Client: The target is a DUF3892 domain-containing protein from Clostridium: MYIDQTFAHTIVGVVRDEQGEIAAYKLENGEIVSKEEAVTLAKQSAIKGVSVGVSKLGEEFLKSLPDNDINNNLQNLPVVEREDINKQ

The starting antibody Fv, numbered sequentially along each chain, is: VH: EVQLVQSGAEVKKPGSSVKVSCKASGYTFSGYLISWVRQAPGQGLEWMGVIYALLGKTNYAQKFQGRVTITADESTSTAYMELSSLRSEDTAVYYCARLYRLVSYYLAYWGQGTLVTVSS VL: NFMLTQPHSVSESPGKTVTISCTRSSGSIDRGSVQWYQQRPGSAPTTVIYEANKRPSGVPDRFSGSIDSSSNSASLTISGLKTEDEADYYCQSVDNSNLYFVFGGGTKLTVL

Predicted complex (target, then binder):
């Protein structure tokens, strides 16, 4: 199997719901992707620095890999402004 | 609206090179992938390669590896495809096409096509 | 890499239904998204189905797409055929590991 690291995407922001949970992700080009789209991409090794976790209810979600760069942690990413979502 | 406007038709001799341009408007140029696809007369669509200008990254179809170079100029919002060592079999309409979204793998926006004729 | 195989031609009468197949030679059809393009003579292709079964805005709902994992194939189905549906149809998929695009050979649809 060939994996081309050239096109692996970077998550640069998160969209949080009213409960403070991550509801969507912002990619390096500003595009907002749903949690489901992000899980699909992560399963294809198309997102840097993440893996797919499974909740106790069987739901799939993205989690940061333990790595050497705290700036890559999903919990630390900037929250996407609602105005920026409308620009998409 | 997203628009892709290509350079005009070209007539080339075997052994030469051609460089087709694709000027983009209506979106943030560097943030989306541009693919190049060709179609020889009476034949099907053939993917040639793709560029992601934001990251400066390309990938090419194996058939064209070594003969095709895809580049982008962000200051003019223009992608280029250069094909070298032309043969008569390279006579085709060349299209540029942009993906709908970065994470959607369909070629939603197509240029008008550029006929390249390779003849002696 | 893989190949996508389509029938060379299909024909059917106005008002009827036609299905065009697209079979992936290696690796699972489920691993790449599948698109369908319509191309009329002298024109650039346009998308009628993306991500296996989704329609772009403006595409009538008589166009539908499906996946059959057991035969490793995708299908485009056009119901209520109209004479303007006469065109070439191409499936396309991607090798998701490196964004390597593959087109099927194309199918000429004749509406008689």
């Amino acid at each position: 199997m060939y994996i081309d690291q050239t096109f692996a995407h970077t998550i640069v922001g998160v969209v949080r719901d009213e409960q403070g949970e991550i509801a969507a992700y912002k990619l390096e080009n500003g595009e907002i992707v749903s949690k489901e789209e992000a899980v699909t991409l992560a399963k294809q090794s198309a997102i840097k620095g993440v893996s797919v976790g499974v909740s106790k209810l069987g739901e799939e979600f993205l989690k940061s890999l333990p790595d050497n760069d705290i700036n890559n942690n999903l919990q630390n990413l900037p929250v996407v402004e609602r105005e920026d979502i409308n620009k998409q | 609206e997203v628009q892709l406007v290509q350079s005009g038709a070209e007539v080339k001799k075997p052994g030469s090179s051609v460089k087709v341009s694709c000027k983009a408007s209506g979106y943030t140029f560097s943030g989306y992938l541009i693919s190049w696809v060709r179609q020889a007369p009476g034949q099907g669509l053939e993917w040639m390669g793709v560029i992601y200008a934001l990251l400066g990254k390309t990938n090419y179809a194996q058939k064209f590896q070594g003969r095709v170079t895809i580049t982008a100029d962000e200051s003019t919002s223009t992608a280029y495809m250069e094909l070298s060592s032309l043969r008569s079999e390279d006579t085709a309409v060349y299209y540029c096409a942009r993906l709908y979204r970065l994470v959607s793998y369909y070629l939603a926006y197509w240029g008008q096509g550029t006929l390249v004729t390779v003849s002696s | 890499n893989f190949m996508l195989t389509q029938p060379h031609s299909v024909s059917e009468s106005p008002g009827k239904t036609v299905t065009i197949s697209c079979t992936r030679s290696s690796g699972s059809i489920d691993r790449g998204s599948v698109q369908w393009y319509q191309q009329r003579p002298g024109s650039a292709p346009t998308t009628v189905i993306y991500e296996a079964n989704k329609r772009p805005s403006g595409v009538p709902d008589r166009f539908s797409g499906s996946i059959d994992s057991s035969s490793n194939s995708a299908s485009l189905t056009i119901s209520g055929l109209k004479t303007e549906d006469e065109a070439d149809y191409y499936c396309q998929s991607v090798d998701n590991s490196n964004l390597y695009f593959v087109f099927g050979g194309g199918t000429k649809l004749t509406v008689l």

Consultant: All structures and binding outcomes here are computed predictions, not measurements.

Client: For round one, how do heavy-chain Y32N, R101H and V103M affect affinity?

Consultant: Predicted affinity decreases. Heavy-chain R101 starts out forming salt bridges with target E31 and E37 and a hydrogen bond to the I32 backbone. Heavy-chain V103 rests against target V33 and L41, while heavy-chain Y32 grazes target N29 and E31. The variant has no reliable placement. A short, mostly neutral histidine probably cannot keep those bridges.

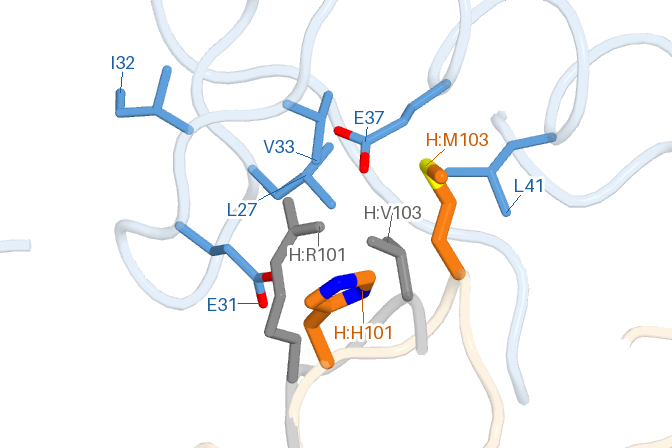
Heavy-chain V103M and R101H overlaid on the earlier pose, with old side chains gray, new ones orange and target residues, including E31, V33, E37 and L41, blue. Each close-up shows one of several predicted models, with close polar atoms joined by dashes; the text goes by what most predictions agree on, which may be fewer bonds.

Client: Do heavy-chain N59W, L102Y and V103Y raise, lower or preserve binding?

Consultant: They lower predicted binding. Heavy-chain N59 originally touches target F7, and heavy-chain L102 meets target H9 and N29 while its backbone bonds to E31. Three aromatic rings may crowd these sites, though their positions are uncertain.

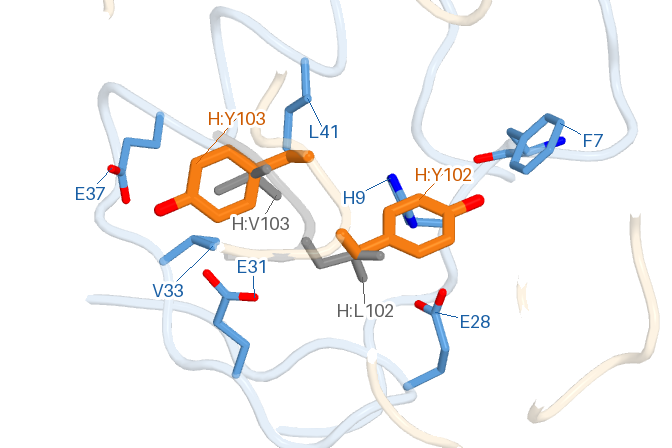
Heavy-chain L102Y and V103Y overlaid on the earlier pose, near target H9, V33 and L41.

Client: Where do heavy-chain Y52K, K57S and R101H land against the best design so far?

Consultant: Below it in the predictions, with no dependable pose. Heavy-chain Y52 supplies a ring against target F7 and a hydrogen bond to E28, and heavy-chain K57 lies along target T6 and F7. Both are replaced along with the arginine, so blame cannot be assigned.

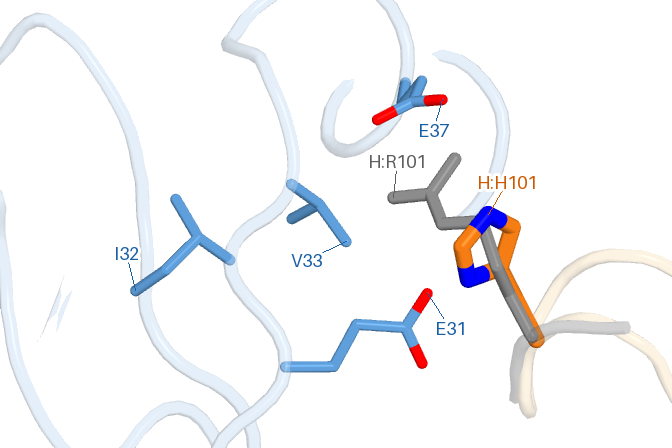
Heavy-chain R101H overlaid on the earlier pose, near target E31, I32 and E37.

Client: What do heavy-chain L54I and L55G with light-chain N96S do to affinity?

Consultant: Modelled affinity decreases. Beforehand, heavy-chain L54 sits against target E28 and N29, while heavy-chain L55 only brushes target E28, as light-chain N96 does target Q44. The new contacts are unresolved, but altered branching and a flexible glycine might unsettle the heavy-chain CDR-H2 loop.

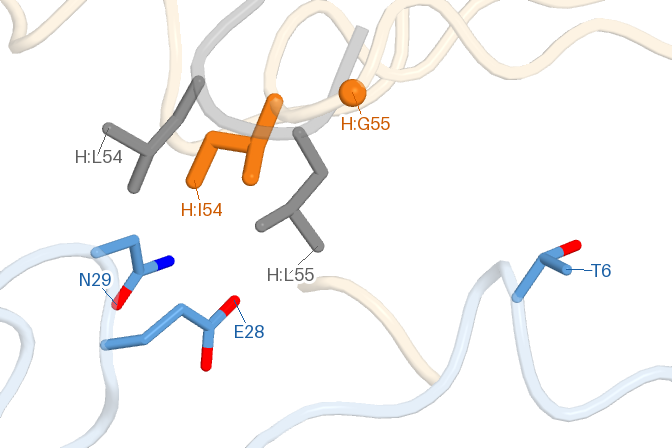
Heavy-chain L54I and L55G beside target T6, E28 and N29.

Client: Is binding raised, lowered or preserved by heavy-chain K57L and R101H with light-chain L99M?

Consultant: Lowered, the prediction says, and the antibody finds no convincing position. Heavy-chain K57 and light-chain L99 both start against target F7. Their replacements could still offer nonpolar contact, so I suspect the lost arginine, although this round does not isolate it.

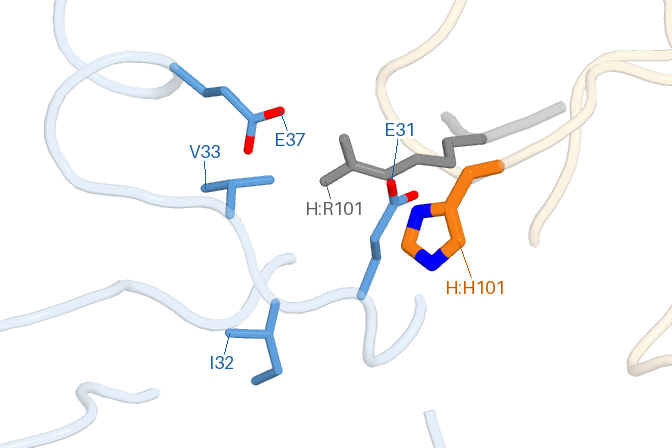
Heavy-chain R101H superimposed on the earlier pose, beside target E31, V33 and E37.

Client: Where does a variant with heavy-chain L54K, L55D and T58V rank?

Consultant: It is predicted to fall below the starting design, still the best so far. Heavy-chain T58 only skims target F7, while the leucines beside target E28 become charged. Aspartate might repel that glutamate, but there is no trustworthy pose to check.

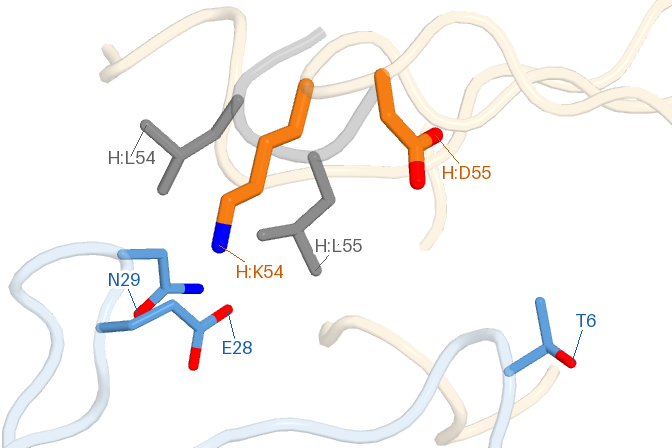
Heavy-chain L54K and L55D near target T6, E28 and N29.

Client: Evaluate heavy-chain Y52N, L102Y and V103W for affinity.

Consultant: Computed affinity decreases, and the binding geometry is unclear. The ring against target F7 and E28 disappears, while bulky rings replace the side chains facing target H9, V33 and L41. As in round two, crowding is plausible.

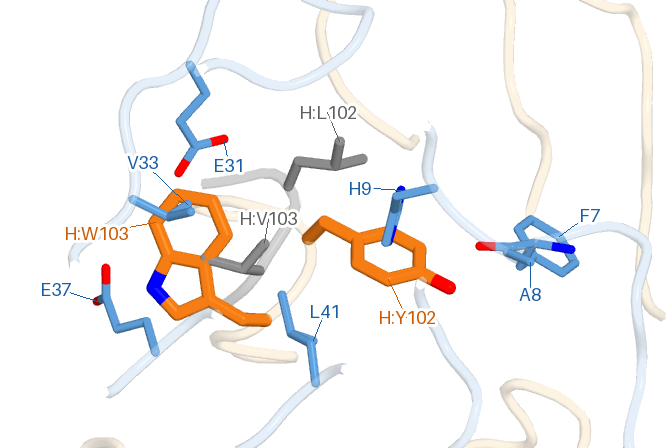
Heavy-chain L102Y and V103W overlaid on the earlier pose, near target H9, V33 and L41.

Client: Does heavy-chain Y32R raise, lower or preserve binding?

Consultant: It raises predicted binding and is carried forward. Where tyrosine hardly reaches target N29 and E31, arginine forms a salt bridge with E31 and hydrogen bonds to the target backbone at I85 and Q88. A long, positive side chain apparently suits this combination of an acid and backbone oxygens.

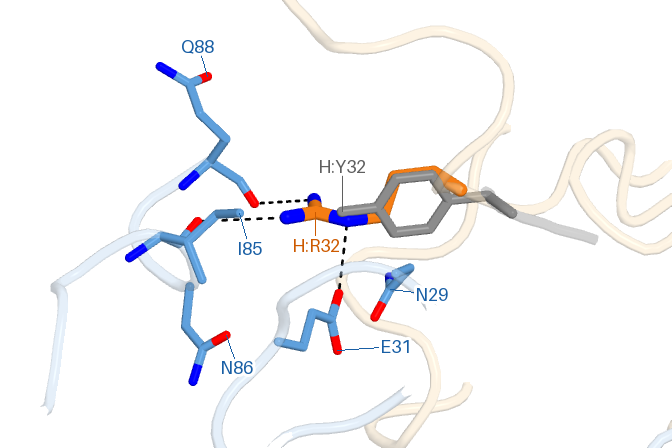
Heavy-chain Y32R among target N29, E31, I85 and Q88.

Client: Where does light-chain S97R land relative to that design?

Consultant: On par in the predictions, so it is not kept. Serine lightly touches target I3, D4 and Q44, and arginine merely grazes D4. Having an opposite charge nearby does not guarantee a salt bridge.

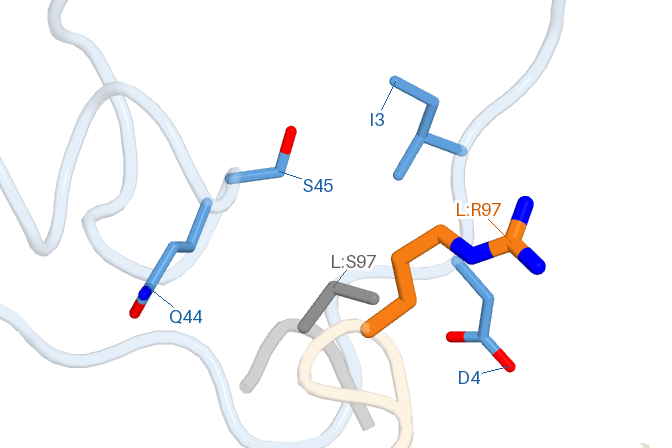
Light-chain S97R near target I3, D4 and Q44.

Client: How does affinity respond to heavy-chain G31S, R101K and V103I?

Consultant: It is expected to decrease, with no settled pose. In the best design so far, the heavy-chain G31 backbone bonds to target N29, heavy-chain R101 bridges target E31 and E37, and heavy-chain V103 meets target E37 and L41. Lysine keeps the charge but lacks arginine's broad array of hydrogen-bond donors. That may matter, as may the added bulk at the other two positions.

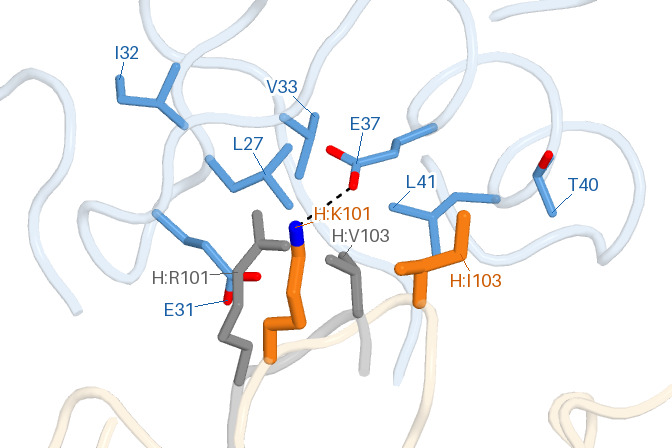
Heavy-chain R101K and V103I beside target E31, E37 and L41.

Client: Does light-chain G32Y strengthen, weaken or preserve binding?

Consultant: It preserves modelled binding and is not adopted in this round. Glycine has no steady target contact, whereas tyrosine leans against target Q44. That extra contact brings no evident gain.

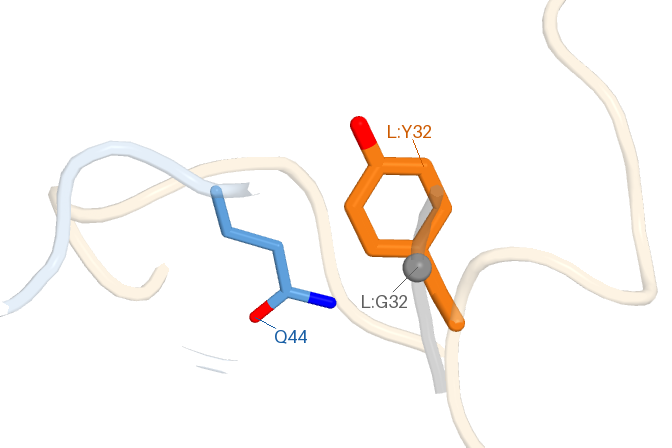
Light-chain G32Y beside target Q44.

Client: Where does heavy-chain R101F stand against the best design so far?

Consultant: Far below it, by prediction, and it cannot be placed confidently. Phenylalanine cannot reproduce the salt bridges to target E31 and E37 or the hydrogen bond to the I32 backbone. This lone mutation is the clearest evidence that the acidic patch favors arginine.

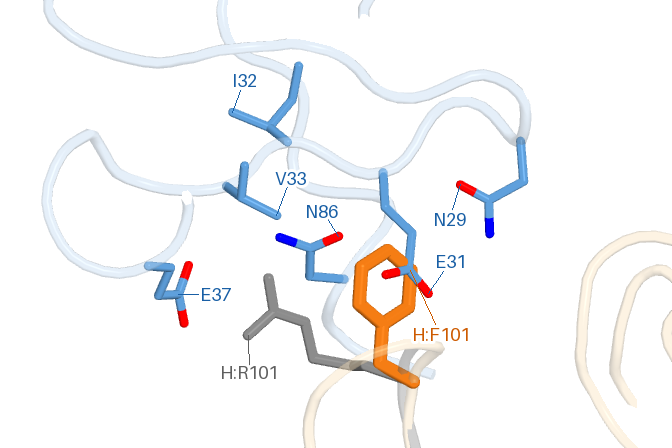
Heavy-chain R101F overlaid on the earlier pose, near target E31, I32, E37 and N86.

Client: What is the effect on affinity of heavy-chain K57N and T58M with light-chain R31E?

Consultant: Predicted affinity decreases. Before the change, heavy-chain K57 lies against target T6 and F7, heavy-chain T58 skims F7, and light-chain R31 has a backbone hydrogen bond with target Q44. Altered packing or the charge reversal could be responsible, but the new arrangement is too uncertain to tell.

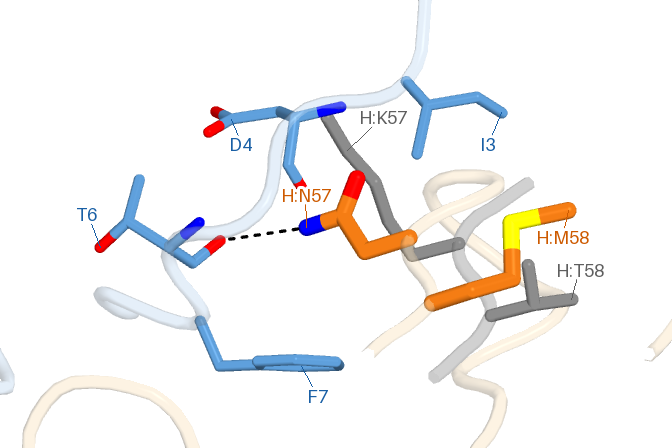
Heavy-chain K57N and T58M near target D4, T6 and F7.

Client: Do heavy-chain L55K and K57A with light-chain G32Y raise, lower or preserve binding?

Consultant: They raise computed binding, and all three are kept. Where leucine only brushes target A8 and E28, heavy-chain K55 bonds to the A8 backbone and lies against E28, despite the like charge of target K48 nearby. Heavy-chain A57 still contacts target T6 and F7, and light-chain Y32 meets target M1.

The pose also shifts. Heavy-chain L33 and V50 reach target F7, while heavy-chain R101 and L102 lose their backbone-mediated hydrogen bonds with target I32 and E31, respectively. No single mutation can take the credit.

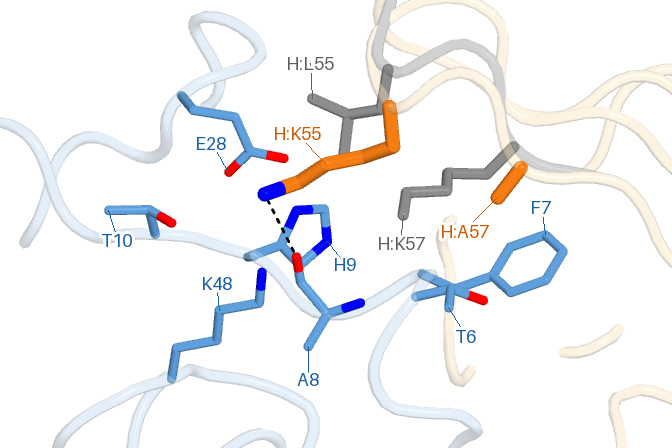
Heavy-chain L55K and K57A among target T6, F7, A8, E28 and K48.

Client: Where do heavy-chain R32Y and R98H with light-chain N96V land?

Consultant: Far below the best design so far, according to the prediction. The salt bridge from heavy-chain R32 to target E31 disappears, as does the bond from heavy-chain R98 to the target Q88 backbone, and neither replacement makes steady contact. As the pose moves, light-chain position 96 trades target M1 for Q44. Losing the arginines probably hurts, which agrees with round eight for heavy-chain position 32.

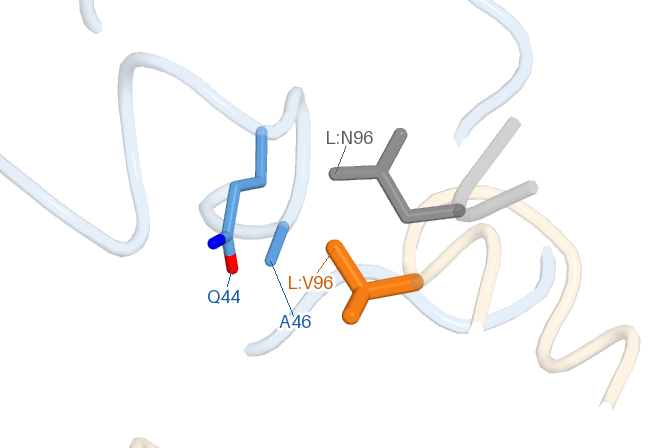
Light-chain N96V near target Q44 and A46, with the old binder overlaid on the new pose.

Client: How do heavy-chain L33A with light-chain D95E and S97I affect affinity?

Consultant: Predicted affinity increases, and all three carry forward. Light-chain S97 scarcely touches target Y2 and D4, but isoleucine nestles among target Q5, A8, Q44 and A46. Heavy-chain position 33 gives up target F7, and light-chain position 95 has no steady contact before or after. The pose shifts again, bringing heavy-chain Y27 and T28 to target Q88. Nonpolar packing by isoleucine is a plausible contributor, though it is not tested alone.

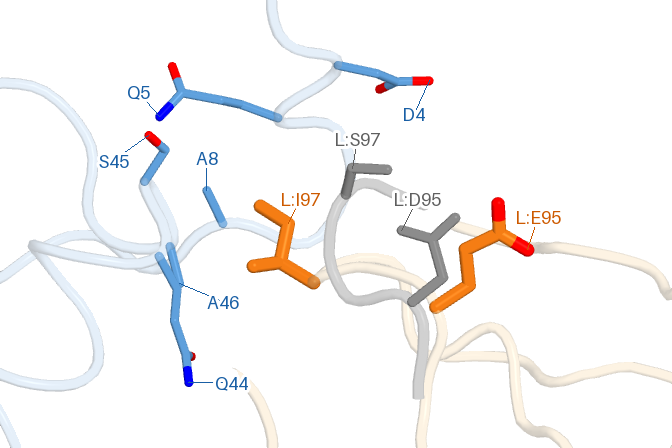
Light-chain S97I and D95E near target Q5, A8, Q44 and A46, with the old binder overlaid on the new pose.

Client: Which design is best overall?

Consultant: That one, carrying heavy-chain Y32R, L33A, L55K and K57A with light-chain G32Y, D95E and S97I. It ranks far above the start, with a moderately confident predicted interface: VH: EVQLVQSGAEVKKPGSSVKVSCKASGYTFSGRAISWVRQAPGQGLEWMGVIYALKGATNYAQKFQGRVTITADESTSTAYMELSSLRSEDTAVYYCARLYRLVSYYLAYWGQGTLVTVSS VL: NFMLTQPHSVSESPGKTVTISCTRSSGSIDRYSVQWYQQRPGSAPTTVIYEANKRPSGVPDRFSGSIDSSSNSASLTISGLKTEDEADYYCQSVENINLYFVFGGGTKLTVL

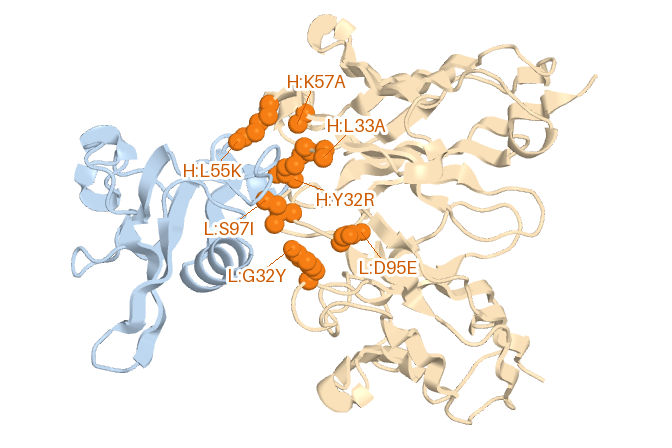
The whole final complex, with the target pale blue, the binder pale orange and side chains that differ from the start as orange spheres.

Client: What does this target want from a binder?

Consultant: The predictions favor arginine at heavy-chain 101, pairing with target E31 and E37, and at heavy-chain 32, reaching target E31 and the backbone of I85 and Q88. Single mutations support both.

Less directly, they favor surrounding target F7 with heavy-chain V50, Y52, A57 and N59 and light-chain L99, mostly nonpolar or aromatic side chains. They also favor aliphatic residues at heavy-chain 102, against target H9, at heavy-chain 103, against target V33 and L41, and at light-chain 97, by target A8 and A46. Beside target E28, leucine at heavy-chain 54 and lysine at 55 appear to fit.

They disfavor replacing either arginine. On the weaker evidence of combined mutations, they also disfavor losing the heavy-chain Y52 ring, glycine or aspartate at heavy-chain 55, and large aromatics at heavy-chain 102 and 103.